The target is a type I restriction modification DNA specificity domain-containing protein from *Limosilactobacillus reuteri*.

Target sequence: MDISGNKNNKQPILKFKNFRNNWREYKLSEIVNLEDNKRKPVKATERIRGKIPYYGANGIQDYVKGYTHIGKHVLIAEDGANSVDDYPIYFIYSPSWINNHTHVLTAKEEILSSEFLAYALKKINYAKYLVGSGRYKLNAEILKLIPLKIPTMNEQKYIESNLSKIDKLIALQQNKLTQLTALKKYLLQKLFI

Starting minibinder: MSEDKRIKKKLLEKAYENSKDDEEILKRFAKLYGLNPDDPEKVSKEFKDVYEELFKFIDNIED

This is the structural model for those sequences.
């Protein structure tokens, strides 16, 4: 049977027994809306404290009152990424204030889950898309052209729910490590002047 | 079952065994999953169930 929607010979290395459909390739622009126009940078001294996360290129920088975006989005660093190999990408779903150093992607929900999108983007080698010498910038026009292979929505949900479980388990362990690291730092500071 | 799947399942099993009796981990798990921390049997069961779903996830990968 010819599956006309998947023109590429390459398939994901891993396949699941309960999903037989080939993954379909899209340019990112075909499956997301870019919501960068709502971004608003605010100097640290001018921010009004609150409970809403204020996002920059590498994640949360502060907590403020008010938001620029609501609903499900994927953040991907535009400039100032702290790593090329672990490129800053975040799935968000609560009201957030987003500055001008990260792109804001909203998945077209009939085709793509925003949570799945965040995982799929982690697979991309950003080194070949970044511009500049010594500073990383992922241009919006280049971002829009990145090819991505997308399975059916049912398979997206299956993958994202299981990866989410793993992420939550990792977060439990990281919290414990963070607490012990802070304790060690405190003891070293207090025992050795 | 492929060698890669066996290795990943052993890593997952180790992660479960290292965490299942950790009070701090289970308390934080209960908070994340909206469970009553004063019901440790239910918390432990739900914790085990998450790992069992992940084992099934790995098993469901075609060789």
């Amino acid at each position: 049977m010819d599956i006309s929607g998947n023109k590429n010979n390459k398939q994901p290395i891993l396949k699941f027994k309960n999903f037989r459909n080939n993954w379909r390739e899209y340019k990112l622009s075909e499956i997301v809306n870019l919501e960068d126009n709502k971004r608003k940078p605010v100097k640290a001294t001018e921010r009004i404290r609150g409970k809403i996360p204020y996002y920059g290129a590498n994640g949360i920088q502060d907590y403020v009152k008010g938001y620029t975006h609501i609903g499900k989005h994927v953040l991907i660093a535009e400039d100032g990424a702290n790593s090329v190999d672990d490129y800053p990408i975040y799935f968000i779903y609560s009201p957030s204030w987003i500055n001008n150093h990260t792109h804001v992607l909203t998945a077209k929900e009939e085709i793509l889950s925003s949570e799945f999108l965040a995982y799929a983007l982690k697979k991309i080698n950003y080194a070949k898309y970044l511009v500049g010498s010594g500073r990383y910038k992922l241009n919006a026009e280049i971002l829009k052209l990145i090819p991505l292979k997308i399975p059916t929505m049912n398979e997206q949900k299956y993958i994202e729910s299981n990866l989410s479980k793993i992420d939550k388990l990792i977060a439990l362990q990281q919290n414990k490590l963070t607490q012990l690291t802070a304790l060690k730092k405190y003891l070293l500071q207090k025992l050795f002047i | 079952m492929s060698e890669d799947k066996r290795i990943k399942k052993k890593l997952l099993e180790k992660a479960y065994e290292n965490s299942k009796d950790d009070e701090e981990i289970l308390k934080r798990f209960a908070k994340l999953y909206g469970l009553n921390p004063d019901d440790p049997e239910k918390v432990s069961k739900e914790f085990k169930d998450v790992y069992e779903e992940l084992f099934k996830f790995i098993d469901n990968i075609e060789d």

All structures and binding effects described here are computational predictions, not measurements.

## Phe47 to Tyr

Where the binder's Phe47 is mutated to Tyr, predicted affinity is preserved. In helix 3, phenylalanine only grazes target Leu169 and Leu172, whereas tyrosine settles against Leu169. The closer fit brings no evident benefit, and the starting sequence remains the working design.

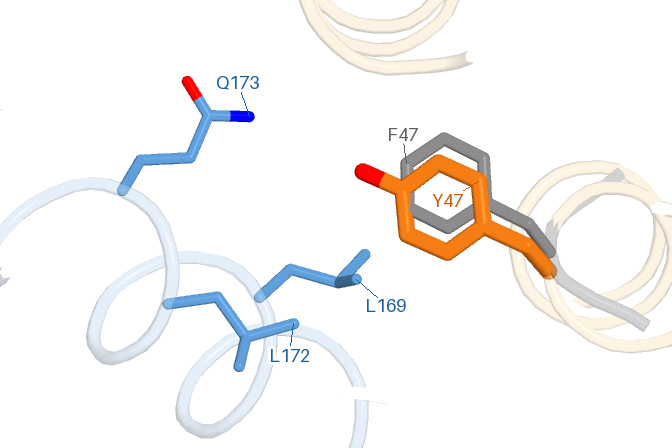
Phe47 to Tyr, with the old side chain gray, the new one orange, and target Leu169, Leu172 and Gln173 blue. In every panel, a dashed line is a polar contact in that particular model; the text counts only contacts that most of the models share.

## Phe47 to Trp

If Phe47 is mutated to Trp instead, the working design is expected to be matched as a binder. The larger ring also rests on target Leu169, but binder Ile25 loses contact with target Leu172, perhaps offsetting any gain. Phenylalanine stays.

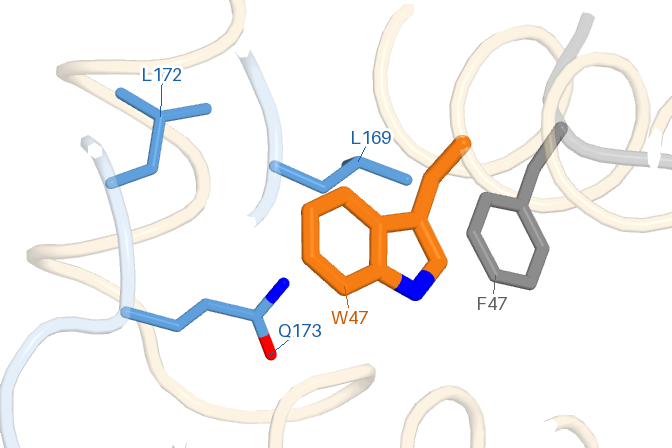
Phe47 to Trp beside target Leu169, Leu172 and Gln173.

## Leu32 to Glu

The mutation modelled here is Leu32 to Glu, and it appears to leave binding unaffected. In helix 2, leucine brushes target Lys168 and Leu172; glutamate brushes only Lys168, forming no salt bridge despite its complementary charge. Binder Tyr33 also leaves target Lys168, and binder Glu53 loses its salt bridge to target Lys165. The mutation is not kept.

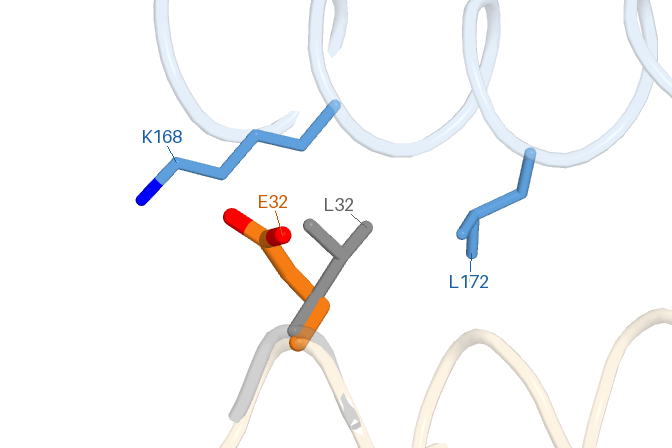
Leu32 to Glu near target Lys168 and Leu172.

## Arg28 to Val and Tyr51 to Pro

For the mutant combining Arg28 to Val with Tyr51 to Pro, the computed verdict is detrimental. Originally, Arg28 in helix 2 lies against target Asn175, and Tyr51 in helix 3 against target Leu169. The mutant cannot be placed reliably on the target, so its contacts are unknown. Proline may disrupt helix 3, but the two effects cannot be separated.

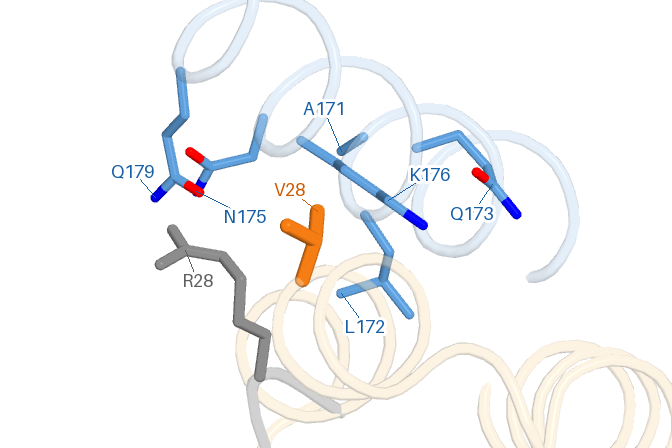
Arg28 to Val, overlaid on the earlier design's pose, near target Leu172, Asn175 and Lys176.

## Lys8 to Leu

Where Lys8 is mutated to Leu, predicted affinity climbs sharply. The lysine, in helix 1, has no stable partner, whereas leucine nestles against target Tyr186 and Leu187. Nearby, binder Asp4 gains contact with target Leu14 and Tyr186, including a hydrogen bond to the tyrosine.

Replacing a charge with a hydrophobic side chain plausibly lets helix 1 settle onto this nonpolar patch. That seems to outweigh the contacts that binder Asp22, Ile25 and Arg28 lose with target Lys176, Leu172 and Asn175, respectively. This mutant becomes the working design.

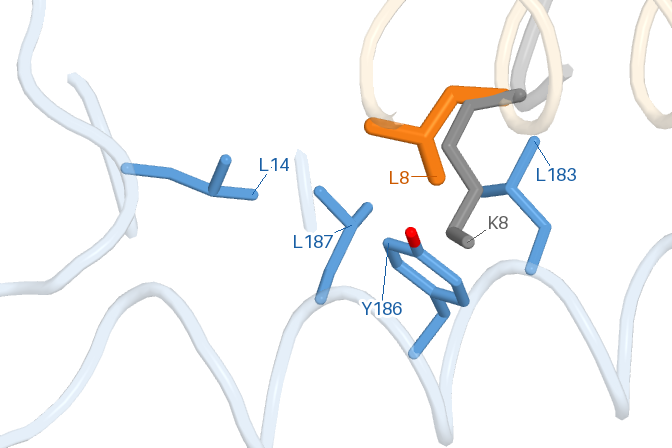
Lys8 to Leu, with the old binder overlaid on the new pose, beside target Leu14, Leu183, Tyr186 and Leu187.

## Tyr33 to Gln and Leu54 to Met

If Tyr33 to Gln and Leu54 to Met are introduced together, the working design is predicted to remain the better binder. In helix 2, glutamine gives up tyrosine's marginal contact with target Lys168. In helix 3, methionine keeps leucine's partners, target Asn162, Lys165 and Ile166. Binder Leu32 also separates from Lys168, so helix 2 may loosen, although neither mutation can be blamed individually.

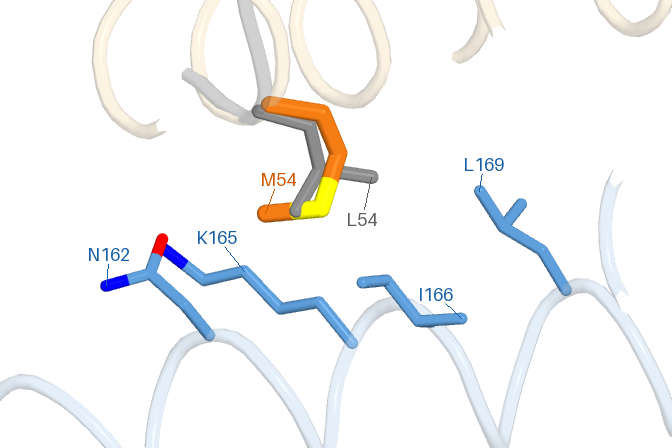
Leu54 to Met among target Asn162, Lys165, Ile166 and Leu169.

## Asp4 to Gly and Phe47 to Trp

Modelled together, Asp4 to Gly and Phe47 to Trp appear to impair binding severely. Asp4 contacts target Leu14, hydrogen-bonds to Tyr186 and forms a salt bridge with Lys190; glycine merely skims Tyr186. Binder Ile7, Asn18 and Arg28 lose interactions too, although Trp47 reaches target Leu169, Leu172 and Gln173, and binder Tyr51 gains a hydrogen bond to Gln173. Since Trp47 is neutral in the starting design, glycine is the likelier cause.

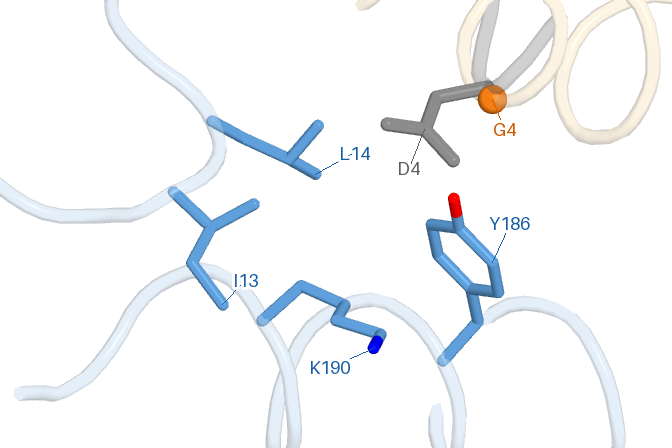
Asp4 to Gly beside target Ile13, Leu14, Tyr186 and Lys190.

## Leu8 to Trp

For Leu8 to Trp, the predicted verdict is strongly detrimental. Tryptophan adds target Leu14, Leu183 and Lys190 to leucine's partners, but binder Asp4 loses its packing against Leu14 and Tyr186 and its hydrogen bond to the latter. The bulky ring may prop the start of helix 1 away from the target, enlarging its own footprint at a neighbour's expense.

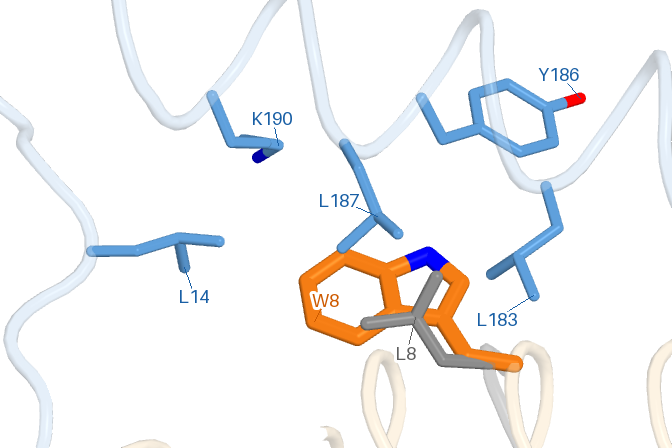
Leu8 to Trp among target Leu14, Leu183, Tyr186, Leu187 and Lys190.

## Leu8 to Met

Where Leu8 is mutated to Met, computed affinity holds steady. Methionine retains target Tyr186 and Leu187 and extends to Leu14 and Leu183 without dislodging binder Asp4. Its flexible chain probably adapts where a rigid ring cannot, but the extra contacts bring no advantage and leucine stays.

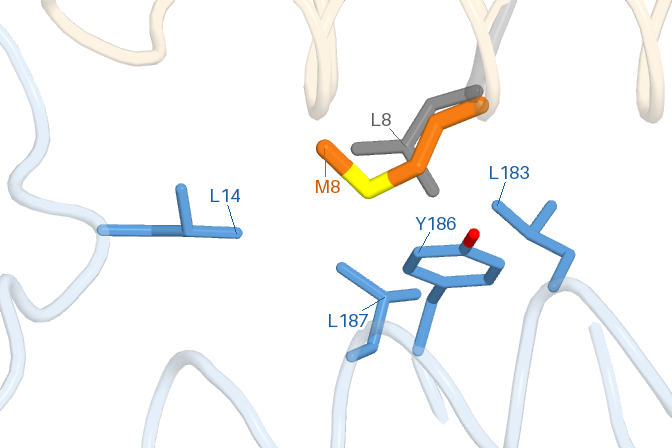
Leu8 to Met among target Leu14, Leu183, Tyr186 and Leu187.

## Phe29 to Met

If Phe29 is mutated to Met, the mutant is expected to bind about as well as the working design. Both side chains lean on target Leu172 from helix 2, suggesting that this hydrophobic contact does not require an aromatic ring. Phenylalanine is retained.

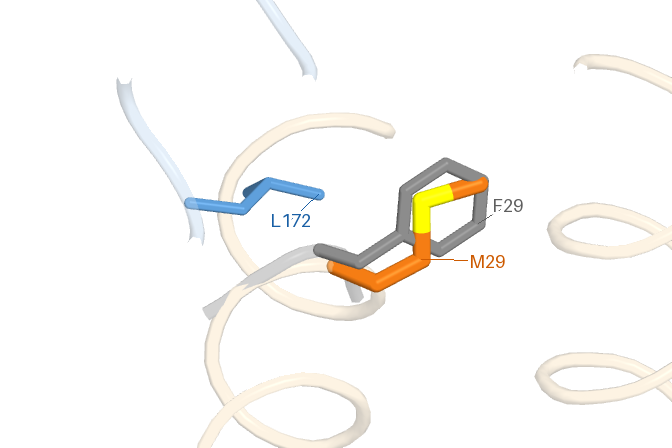
Phe29 to Met next to target Leu172.

## Leu8 to Trp and Ile61 to Phe

This model pairs Leu8 to Trp with Ile61 to Phe, and binding appears greatly impaired. Tryptophan here finds no stable contact, and binder Asp4 again loses target Leu14 and Tyr186. In the binder's terminal loop, phenylalanine contacts target Leu14 and Phe16, as isoleucine does. A regained salt bridge from binder Asp22 to target Lys176 does not compensate. Trp8 alone causes a large predicted loss, so the effect of Phe61 remains unresolved.

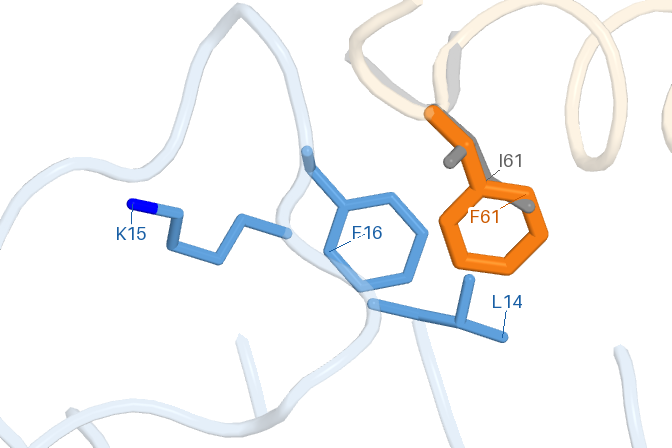
Ile61 to Phe beside target Leu14, Lys15 and Phe16.

## Asp4 to Asn

The Asp4 to Asn mutant receives an unfavourable computed verdict. Asparagine preserves the packing against target Leu14 and Tyr186 and the hydrogen bond to Tyr186, but loses the salt bridge to target Lys190. Because the two side chains are so similar in shape, the result points to the value of the negative charge.

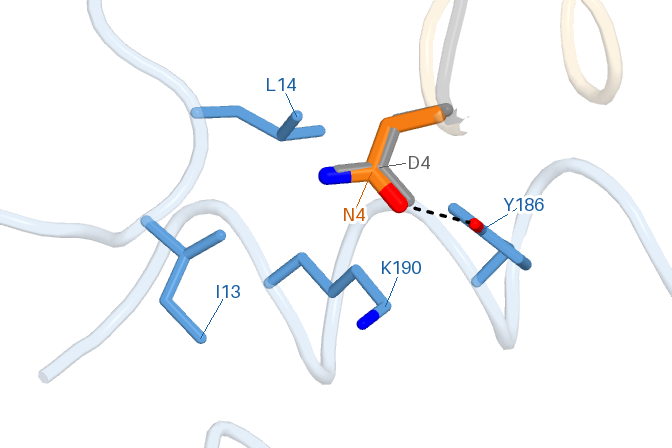
Asp4 to Asn beside target Ile13, Leu14, Tyr186 and Lys190.

## Leu8 to Ala

Where Leu8 is mutated to Ala, predicted affinity falls. Alanine gives up target Tyr186 and Leu187 and scarcely reaches Leu183. Its methyl group is presumably too short to fill the patch, implying that leucine contributes more than the removal of lysine's charge.

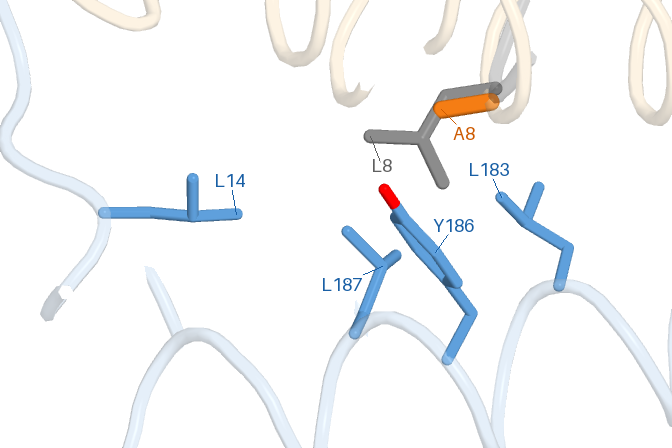
Leu8 to Ala near target Leu14, Leu183, Tyr186 and Leu187.

## Asn60 to Val

If Asn60 is mutated to Val, the working design is expected to remain the stronger binder. At the end of helix 3, both residues contact target Phe16 and share a backbone hydrogen bond with target Lys17. Valine, however, cannot reproduce the amide's hydrogen bonds to target Asn18 and Tyr158, which probably explains the decline.

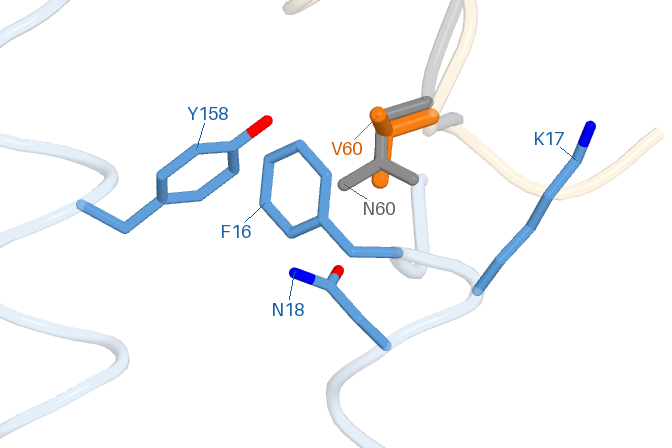
Asn60 to Val among target Phe16, Lys17, Asn18 and Tyr158.

## Leu12 to Val and Glu62 to Lys

Leu12 to Val and Glu62 to Lys are modelled jointly and appear to weaken binding. Position 12, in helix 1, still touches target Leu183. Position 62, in the terminal loop, keeps its backbone hydrogen bond to target Lys15 and its packing along Lys15, Phe16 and Lys17. Binder Leu54 loses target Asn162, but the contacts explain little. Valine's low helix propensity or repulsion between lysines could contribute.

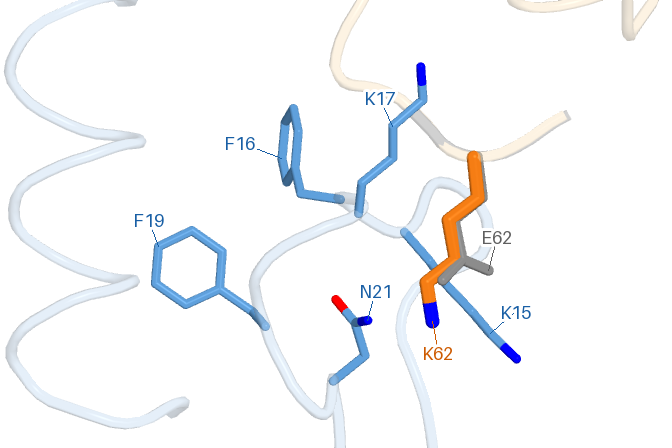
Glu62 to Lys alongside target Lys15, Phe16 and Lys17.

## Asn36 to Asp

For Asn36 to Asp, the predicted effect is inconsequential. This loop position makes no lasting target contact with either side chain, so the added charge presumably has no partner. The working design is unchanged.

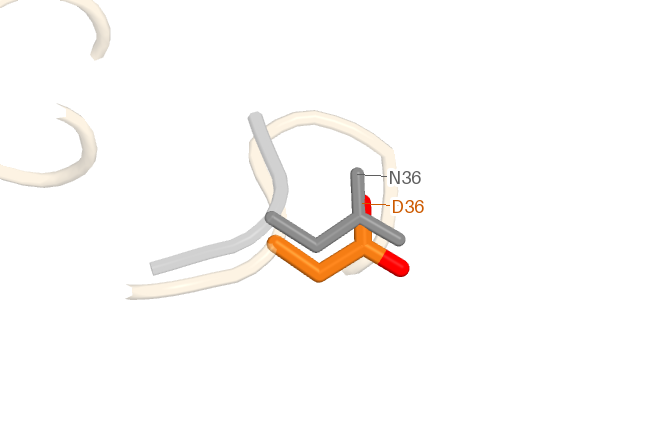
Asn36 to Asp, with no target residue close enough to draw.

## Asn60 to Asp

Where Asn60 is mutated to Asp, predicted affinity is maintained. Aspartate loses target Phe16 and Asn18 but keeps the backbone hydrogen bond to Lys17 and the hydrogen bond to Tyr158. Comparison with valine suggests that the bond to Tyr158 is the more important side-chain interaction. Asparagine stays.

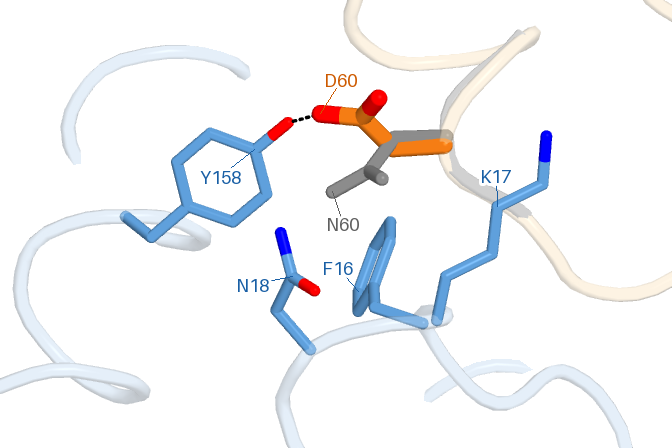
Asn60 to Asp among target Phe16, Lys17, Asn18 and Tyr158.

## Asn18 to Leu and Lys56 to Glu

If the binder receives Asn18 to Leu and Lys56 to Glu, the working design is predicted to be outperformed. Position 18, in helix 1, still rests against target Leu177, and position 56, in helix 3, still grazes target Tyr158. Binder Leu8 takes over from Leu12 in contacting target Leu183. Leucine may suit the nonpolar Leu177 better, and glutamate may complement the lysine-rich site, but neither is tested alone. Both are carried forward.

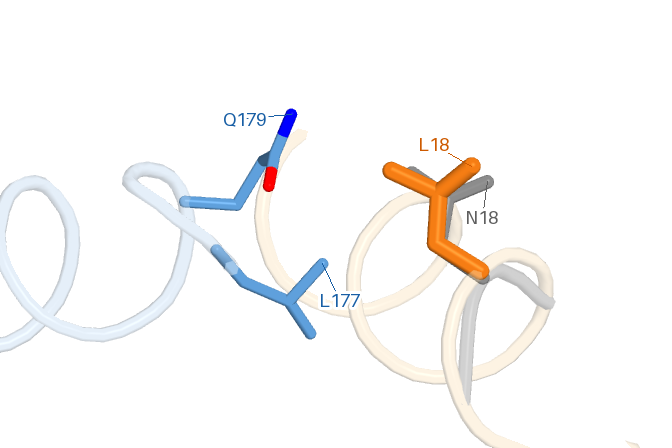
Binder Asn18 to Leu beside target Leu177 and Gln179.

## The resulting design and the target's preferences

The best design overall carries Lys8 to Leu, Asn18 to Leu and Lys56 to Glu. It is predicted to bind far better than the starting sequence, with a confidently modelled interface.

Final sequence: MSEDKRILKKLLEKAYELSKDDEEILKRFAKLYGLNPDDPEKVSKEFKDVYEELFEFIDNIED

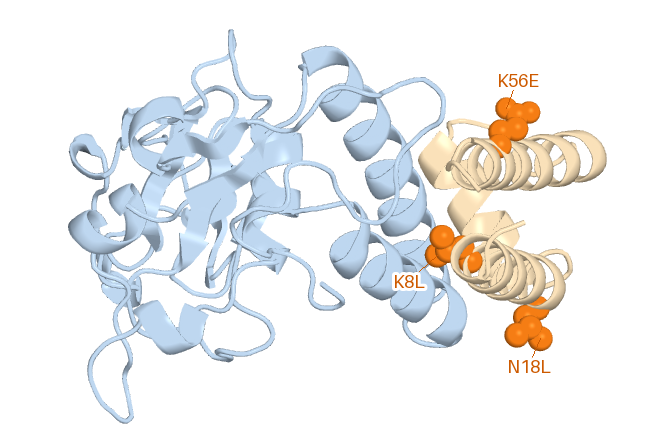
The final complex, with the target pale blue, the binder pale orange and side chains that differ from the start as orange spheres.

The predictions chiefly favour anchoring helix 1 around target Tyr186. Binder position 8 needs a medium-sized hydrophobic residue, leucine or methionine, and position 4 prefers aspartate, which pairs with target Lys190. Position 60 favours asparagine or aspartate, each able to hydrogen-bond to target Tyr158. Leu18 and Glu56 are supported only as a pair.

Elsewhere in the model, binder Phe29, Tyr51, Leu54 and Phe57 lay largely hydrophobic side chains along the target helix from Tyr158 to Leu172, while the backbones of Asn60 and Glu62 bond to target Lys17 and Lys15.

The predictions disfavour lysine, alanine or tryptophan at position 8, removing the charge at position 4, and valine at position 60. Additional packing at position 47 brings no predicted gain, so a new contact is best judged by its effect on the whole interface.